A leucine on a strand of the target, a bacterial DUF2185 domain-containing protein, meets the starting binder through both its backbone and its side chain. The binder, a 92-residue miniprotein, lays its first strand alongside and rests its third helix nearby.

Target: MHSHQFDHWPFADAHNTASFSTTKVVREHLPVLMVSHDADGAWQFLDASTDEPGEALLVCMACMYERDQSLEQIADLPLGWSAWRQEVGGTWERFENPPEDDDEDADSTD

Starting binder: MKKKKKKRRFKITVIFDDKEFEFEFIVDEDEFEILEDLAENFDDFDSLIEAFRENAEIQITLTGLNESNYKELKKNAKEIAKFIRFEFRKLR

The two are predicted to dock like this:
Amino acid sequence: MHSHQFDHWPFADAHNTASFSTTKVVREHLPVLMVSHDADGAWQFLDASTDEPGEALLVCMACMYERDQSLEQIADLPLGWSAWRQEVGGTWERFENPPEDDDEDADSTD
Amino acid sequence: MKKKKKKRRFKITVIFDDKEFEFEFIVDEDEFEILEDLAENFDDFDSLIEAFRENAEIQITLTGLNESNYKELKKNAKEIAKFIRFEFRKLR
């Protein structure tokens, strides 16, 4: 793990908290265009590839923030929510994640 | 009389920043289901590893861990456990 120091740390999580990403973002240097703050507290930082997402890996949140400090703009993303943008510097569009419980059938609502 | 099932070797590689560590398991199909269930029911790395090693019939090898990185990995045990569960689902 790398040692990082920041004047401002925008996330509620500790800066050395592991986050999920992919080899596309971390090794191929594709931009972070999709972010998820999962209901279990985990963060995901993805390049929005839909057909070839790359291999999953863990990276500390400080390392991710050092790559792109505009991620502070979604550091208040609630649990169970995602944010998407067209390009770095673009406007984030936030949306609630799909349910992750059962098979998503309506019969579980009674 | 019950025949012994053939054991298989498989690996889960966890990449964290610039570090890699591997879990290598040598298990039959029944033991694999035990590991999968353990991974689904634990939310931290130390508990998961201890549970794996306490099963006397499960062979496990860990590489890449050392004293200098272990404390930092323990701070992120929940995320690592989630990663391991994710990798188990891919191996089905």

Nothing here is measured: the structures and all effects on binding come from a model. Each mutant is built on the current lead, initially the starting binder, and compared with it. Changed residues always belong to the binder.

## Mutant 1

On helix 3, K75 grazes target N16, N76 hydrogen-bonds to the backbone of target N16 and A18, and K82 forms salt bridges with target D38 and D40. What do K75D, N76H and K82A do together?

Result: The mutant is predicted to bind far worse and has no reliable pose. Losing those polar anchors may be responsible.

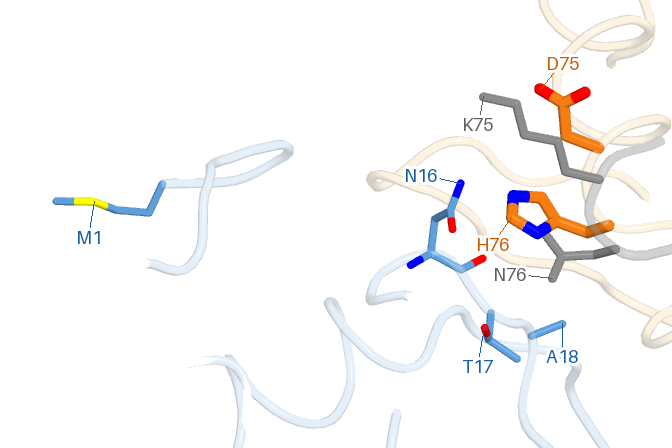
N76H and K75D near target N16, T17 and A18, with old side chains gray, new ones orange and target residues blue. Each close-up shows one of several predicted models, with close polar atoms joined by dashes; only those that persist from model to model count as bonds in the text.

## Mutant 2

E20 on strand 2 has no steady partner, while E79 on helix 3 lies against target A18. How do E20P and E79A fare?

Result: They score below the current lead, with an uncertain pose. Proline may disturb the strand, and alanine offers less packing surface.

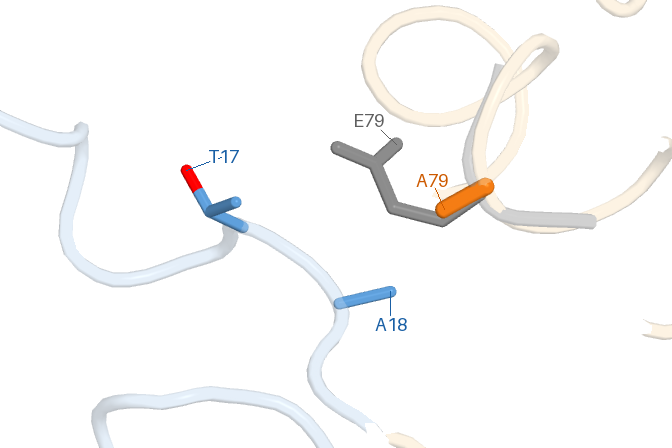
E79A beside target T17 and A18.

## Mutant 3

K75 brushes target N16, E79 touches target A18, and F88, also on helix 3, makes no lasting contact. What about K75E, E79Q and F88L?

Result: Predicted binding improves, and this becomes the current lead. E75 hydrogen-bonds to target N16, Q79 stays on A18, and L88 remains uninvolved. The backbone bond to target L58 moves from binder D17 to T13, suggesting shifted strand pairing. No change can be credited separately.

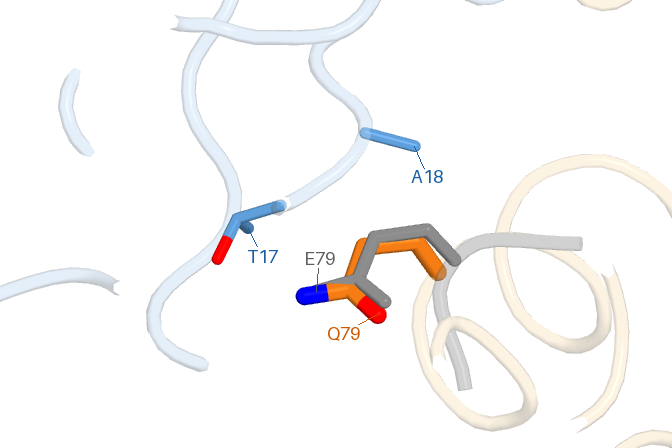
E79Q beside target T17 and A18.

## Mutant 4

F16 on strand 1 touches target C60, and F83 on helix 3 covers target F20, A56, L57 and L58. What happens with F16L and F83L?

Result: The pair scores above the current lead and replaces it. Both leucines retain these partners, and binder D17 gains contact with target S3. Perhaps smaller, flexible hydrophobic side chains fit more comfortably.

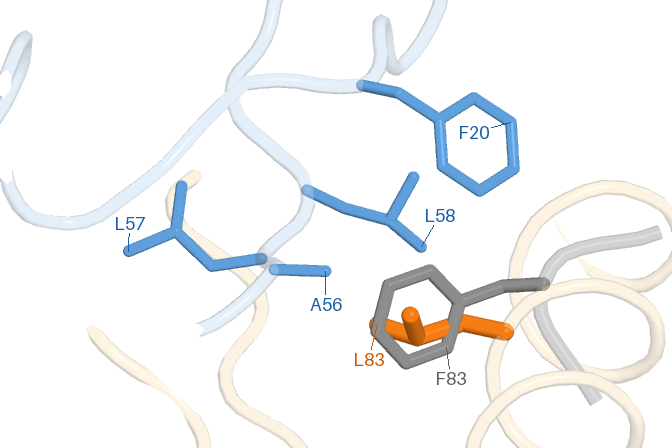
F83L against target F20, A56, L57 and L58.

## Mutant 5

In a binder loop, D17 touches target H2 and hydrogen-bonds to S3, while D18 sits near the like-charged target E66. F86 on helix 3 rests on target A56. Where do D17Q, D18A and F86L take us?

Result: Predicted binding is about the same, so the current lead stays. Q17 touches target S3 without hydrogen bonds, the new alanine skims H4 and C63, and L86 grazes F20. Relief from repulsion may offset lost contacts.

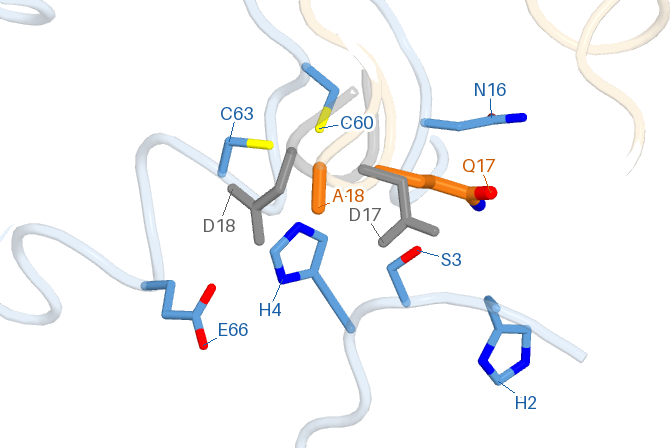
D17Q and D18A near target H2, S3, H4, C63 and E66.

## Mutant 6

I15 on strand 1 pairs its backbone with target L58 and C60 and touches V59. R89 on helix 3 just reaches target E104. Do I15L and R89A matter?

Result: The mutant scores level with the current lead and is set aside. A89 has no steady partner, while L15 preserves the isoleucine's contacts, as might be expected when the bonds come from backbone.

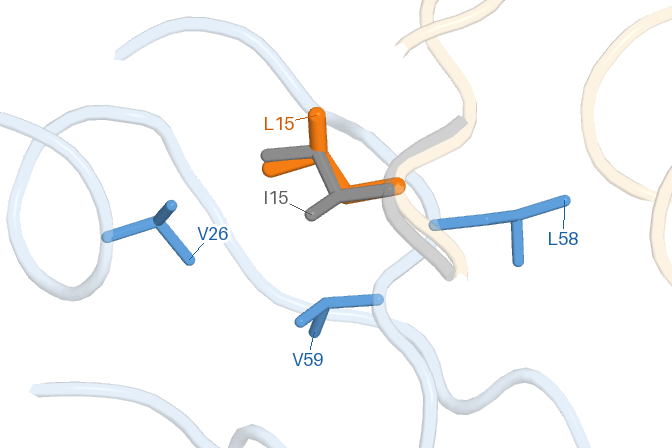
I15L near target V26, L58 and V59.

## Mutant 7

D18 lies near target E66, and L83 covers the hydrophobic patch of target F20, A56, L57 and L58. What follows from D18E and L83K?

Result: The pair is predicted to bind worse. E18 remains near E66, and K83 loses L57. A charge probably suits this patch poorly.

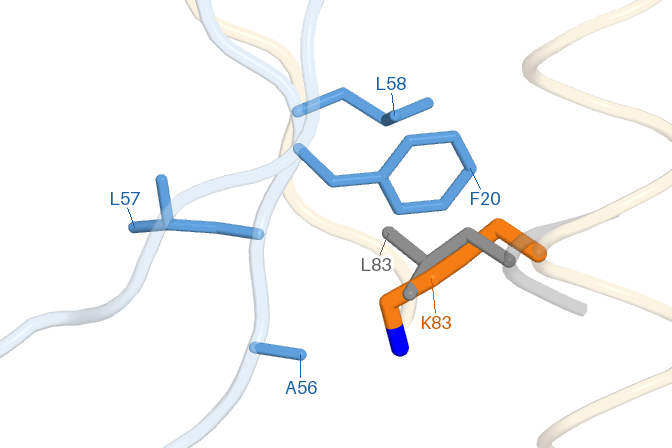
L83K against target F20, A56, L57 and L58.

## Mutant 8

E20 now forms a salt bridge with target R27, N76 bonds to the backbone of target N16 and A18, and I80 on helix 3 touches target L58. How do E20Y, N76R and I80F compare?

Result: They score far below the current lead, without a dependable pose. Larger side chains may crowd the interface, and tyrosine cannot form the salt bridge.

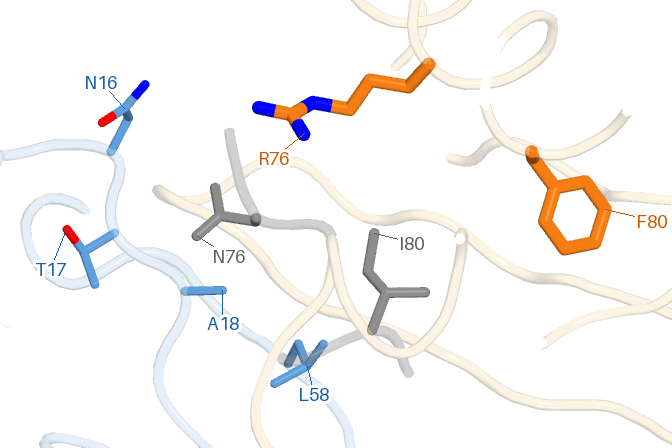
N76R and I80F, overlaid on the earlier design's pose, near target N16, T17, A18 and L58.

## Mutant 9

I15 pairs with target L58 and C60, L16 touches target C60, and D17 contacts target H2 and S3. What do we expect of I15P, L16V and D17E?

Result: Predicted binding is much worse, and no convincing pose emerges. Proline lacks the backbone hydrogen that strand pairing uses, making it the likeliest cause.

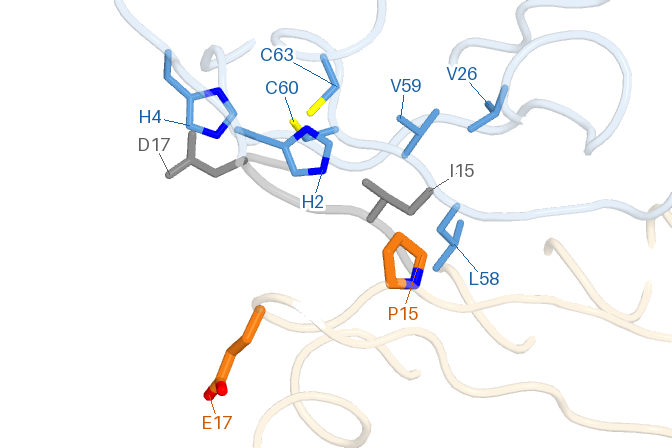
I15P and D17E near target H2, L58, V59 and C60.

## Mutant 10

D18 faces target E66, and L83 sits on the hydrophobic patch. What is the effect of D18N with L83V?

Result: The mutant falls far below the current lead. N18 hydrogen-bonds to target E66, but V83 loses A56 and L57. Valine may be too short, and it also favors helices less than leucine does.

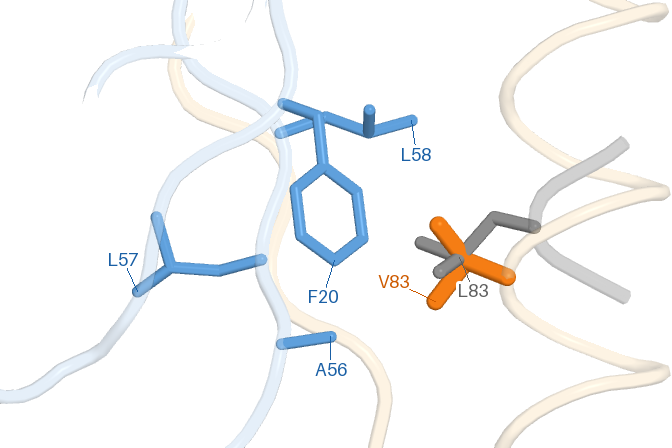
L83V against target F20, A56, L57 and L58.

## Mutant 11

L16 rests on target C60, and L83 on the patch. What if L16W accompanies L83V?

Result: This pair is predicted to bind far worse. W16 adds target N16 and A18, but binder E75 and N76 lose their hydrogen bonds to N16, and V83 misses L57. Tryptophan may displace the helix, though valine is also suspect.

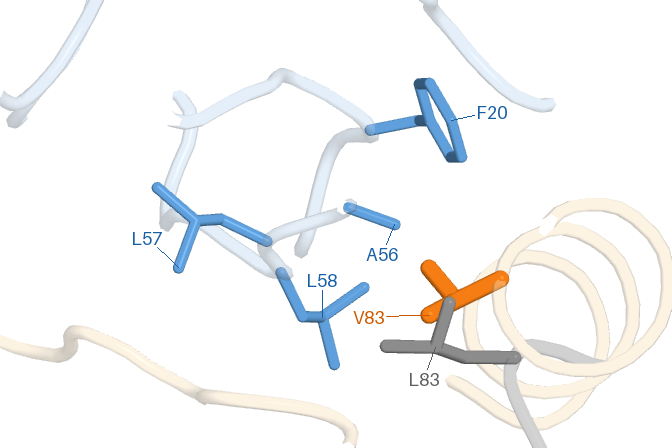
L83V facing target F20, A56, L57 and L58.

## Mutant 12

Q79 touches target A18 and L58, while E87 on helix 3 skims target A56. How does the binder respond to Q79L and E87L?

Result: It scores far below the current lead. L79 adds target F20, L87 has no steady partner, and the pose shifts, taking binder I15 off target V59. The added hydrophobic contact may come at the expense of fit elsewhere.

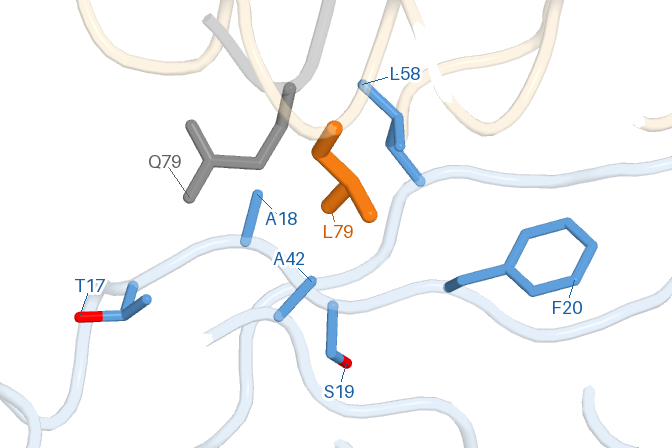
Q79L near target A18, F20 and L58.

## Mutant 13

S68, in a loop, has no steady target contact, and E72 on helix 3 hydrogen-bonds to target H2. What do S68G and E72L bring?

Result: The mutant is predicted to bind better and becomes the current lead. L72 settles against target N16, while G68 makes no lasting contact. Leucine packing or a more accommodating loop could explain the gain.

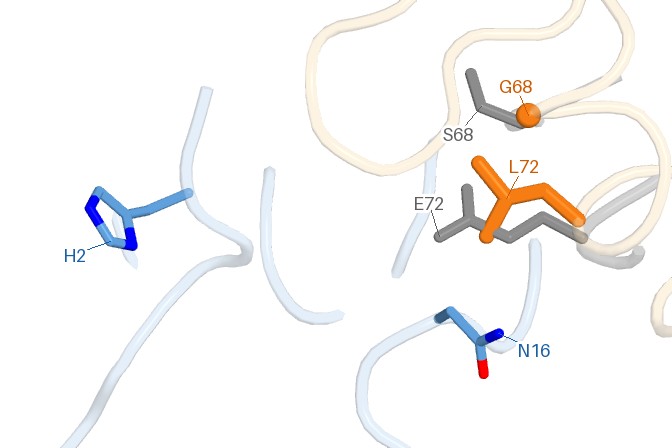
E72L and S68G, shown with target H2 and N16.

## Mutant 14

F86 rests on target A56, and E87 is near the like-charged target E55. Which way do F86L and E87D move things?

Result: Predicted binding worsens. D87 has no steady partner and L86 only grazes A56, so reduced packing may outweigh any relief from repulsion.

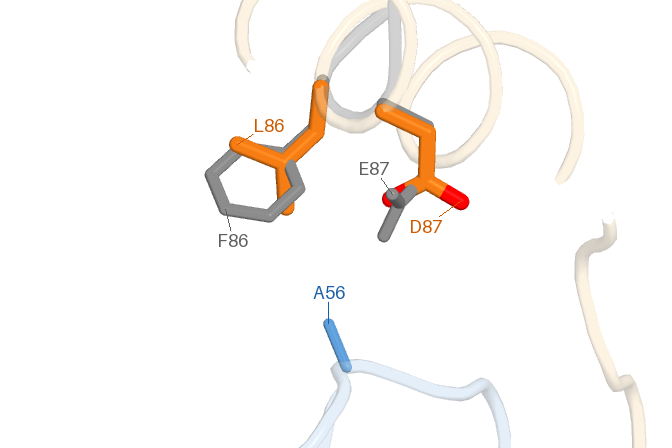
F86L and E87D near target A56.

## Mutant 15

L16 now touches target A18 and C60, and L83 covers the patch. What comes of L16M with L83W?

Result: The mutant scores well below the current lead, a large drop. Both positions keep their partners, so the contacts do not explain it. Tryptophan may be too bulky here.

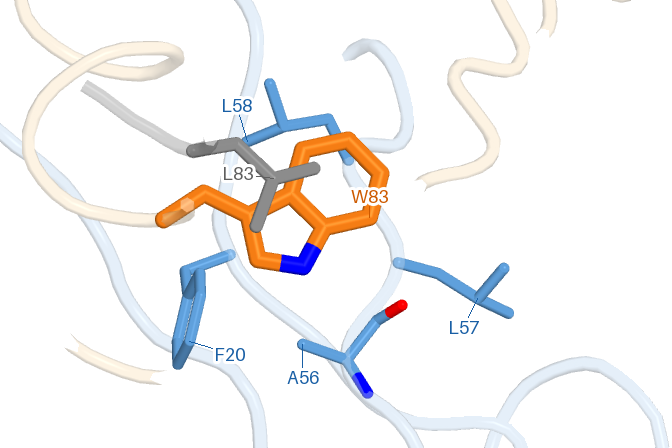
L83W against target F20, A56, L57 and L58.

## Mutant 16

K19 on strand 2 touches target M1, with L83 still on the patch. How about K19R and L83S?

Result: They are predicted to bind much worse. R19 loses target M1, S83 loses A56 and L57, and binder I80 leaves L58. Small, polar serine probably leaves the patch poorly covered.

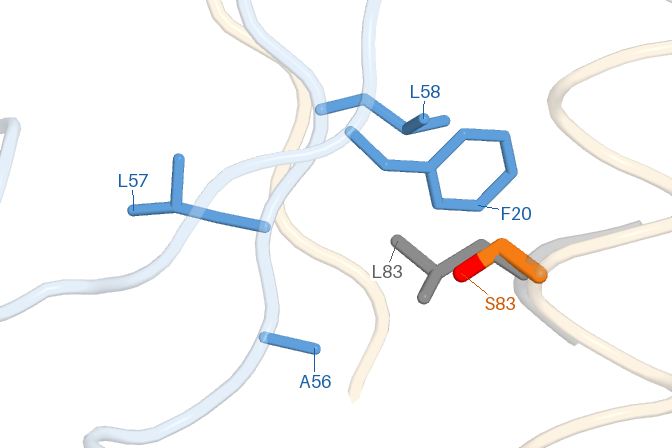
L83S against target F20, A56, L57 and L58.

## Mutant 17

V14 on strand 1 touches target L58. K82 lies on target F20 and forms salt bridges with D38 and D40. What do V14I and K82M do?

Result: The pair scores below the current lead. I14 keeps L58 and M82 keeps F20, but the salt bridges vanish, the most plausible cost.

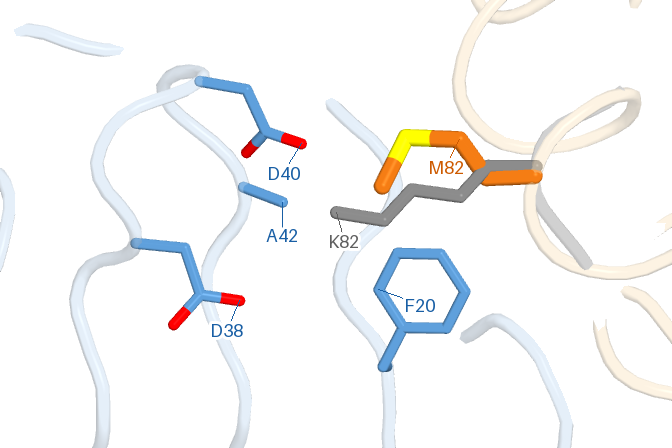
K82M near target F20, D38 and D40.

## Mutant 18

I15 pairs with the target strand, L72 touches target N16, and E87 sits near target E55. How do I15L, L72Y and E87F play out?

Result: Predicted binding is far worse, and the pose is unreliable. Since I15L appeared tolerated in mutant 6, suspicion falls on the new aromatic residues.

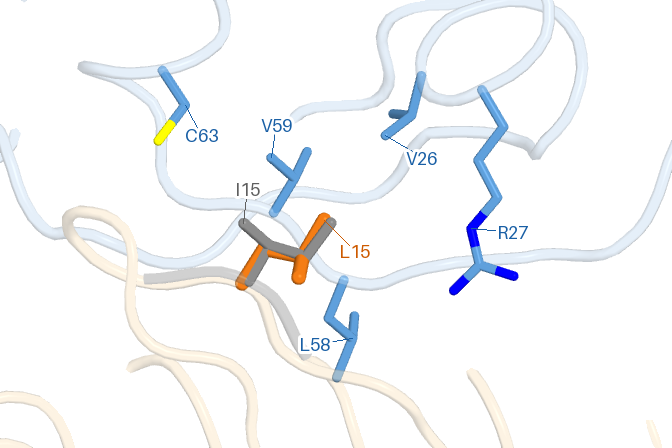
I15L near target V26, L58 and V59.

## Mutant 19

L16 touches target A18 and C60, and E75 hydrogen-bonds to target N16. What is the verdict on L16M with E75R?

Result: The mutant scores below the current lead. R75 keeps the hydrogen bond, and both new side chains pack against target N16. The contacts offer no clear explanation.

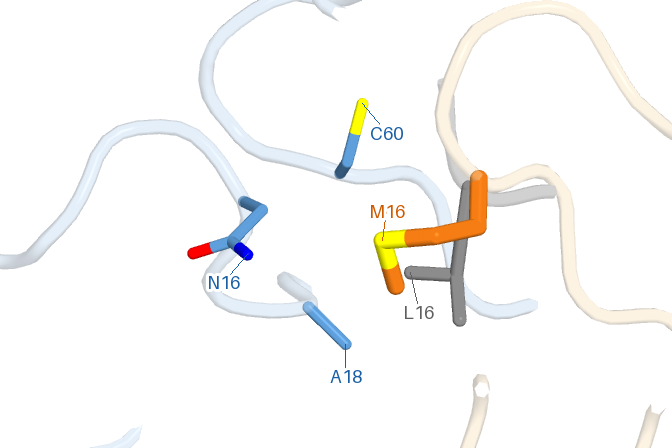
L16M near target N16, A18 and C60.

## What this target wants

Mutant 13 is the best design overall, predicted to bind far better than the start and with a confidently modelled interface. It carries F16L, S68G, E72L, K75E, E79Q, F83L and F88L.

Final binder: MKKKKKKRRFKITVILDDKEFEFEFIVDEDEFEILEDLAENFDDFDSLIEAFRENAEIQITLTGLNEGNYKLLKENAKQIAKLIRFELRKLR

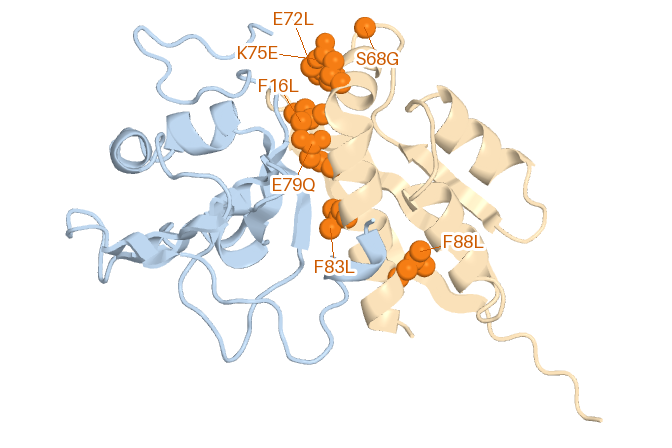
The final complex, with the target pale blue, the binder pale orange and side chains that differ from the start as orange spheres.

Every mutant combines changes, so individual preferences remain inferences. The predictions favor an intact binder strand, with T13 and I15 pairing their backbones with target L58 and, for I15, C60. Isoleucine or leucine suits position 15, and leucine suits 16.

On helix 3, they favor leucine at 83 over target F20, A56, L57 and L58, flanked by Q79, I80 and F86. Near target N16 and A18, they favor leucine at 72, glutamate at 75 and asparagine at 76 for its bonds to the backbone. Binder K82 supplies a positive charge for target D38 and D40, and binder E20 a negative one for target R27.

The predictions argue against proline in the strands, bulkier replacements at 76, and short, charged or very large side chains at 83. Extra contacts alone are no assurance of better predicted binding.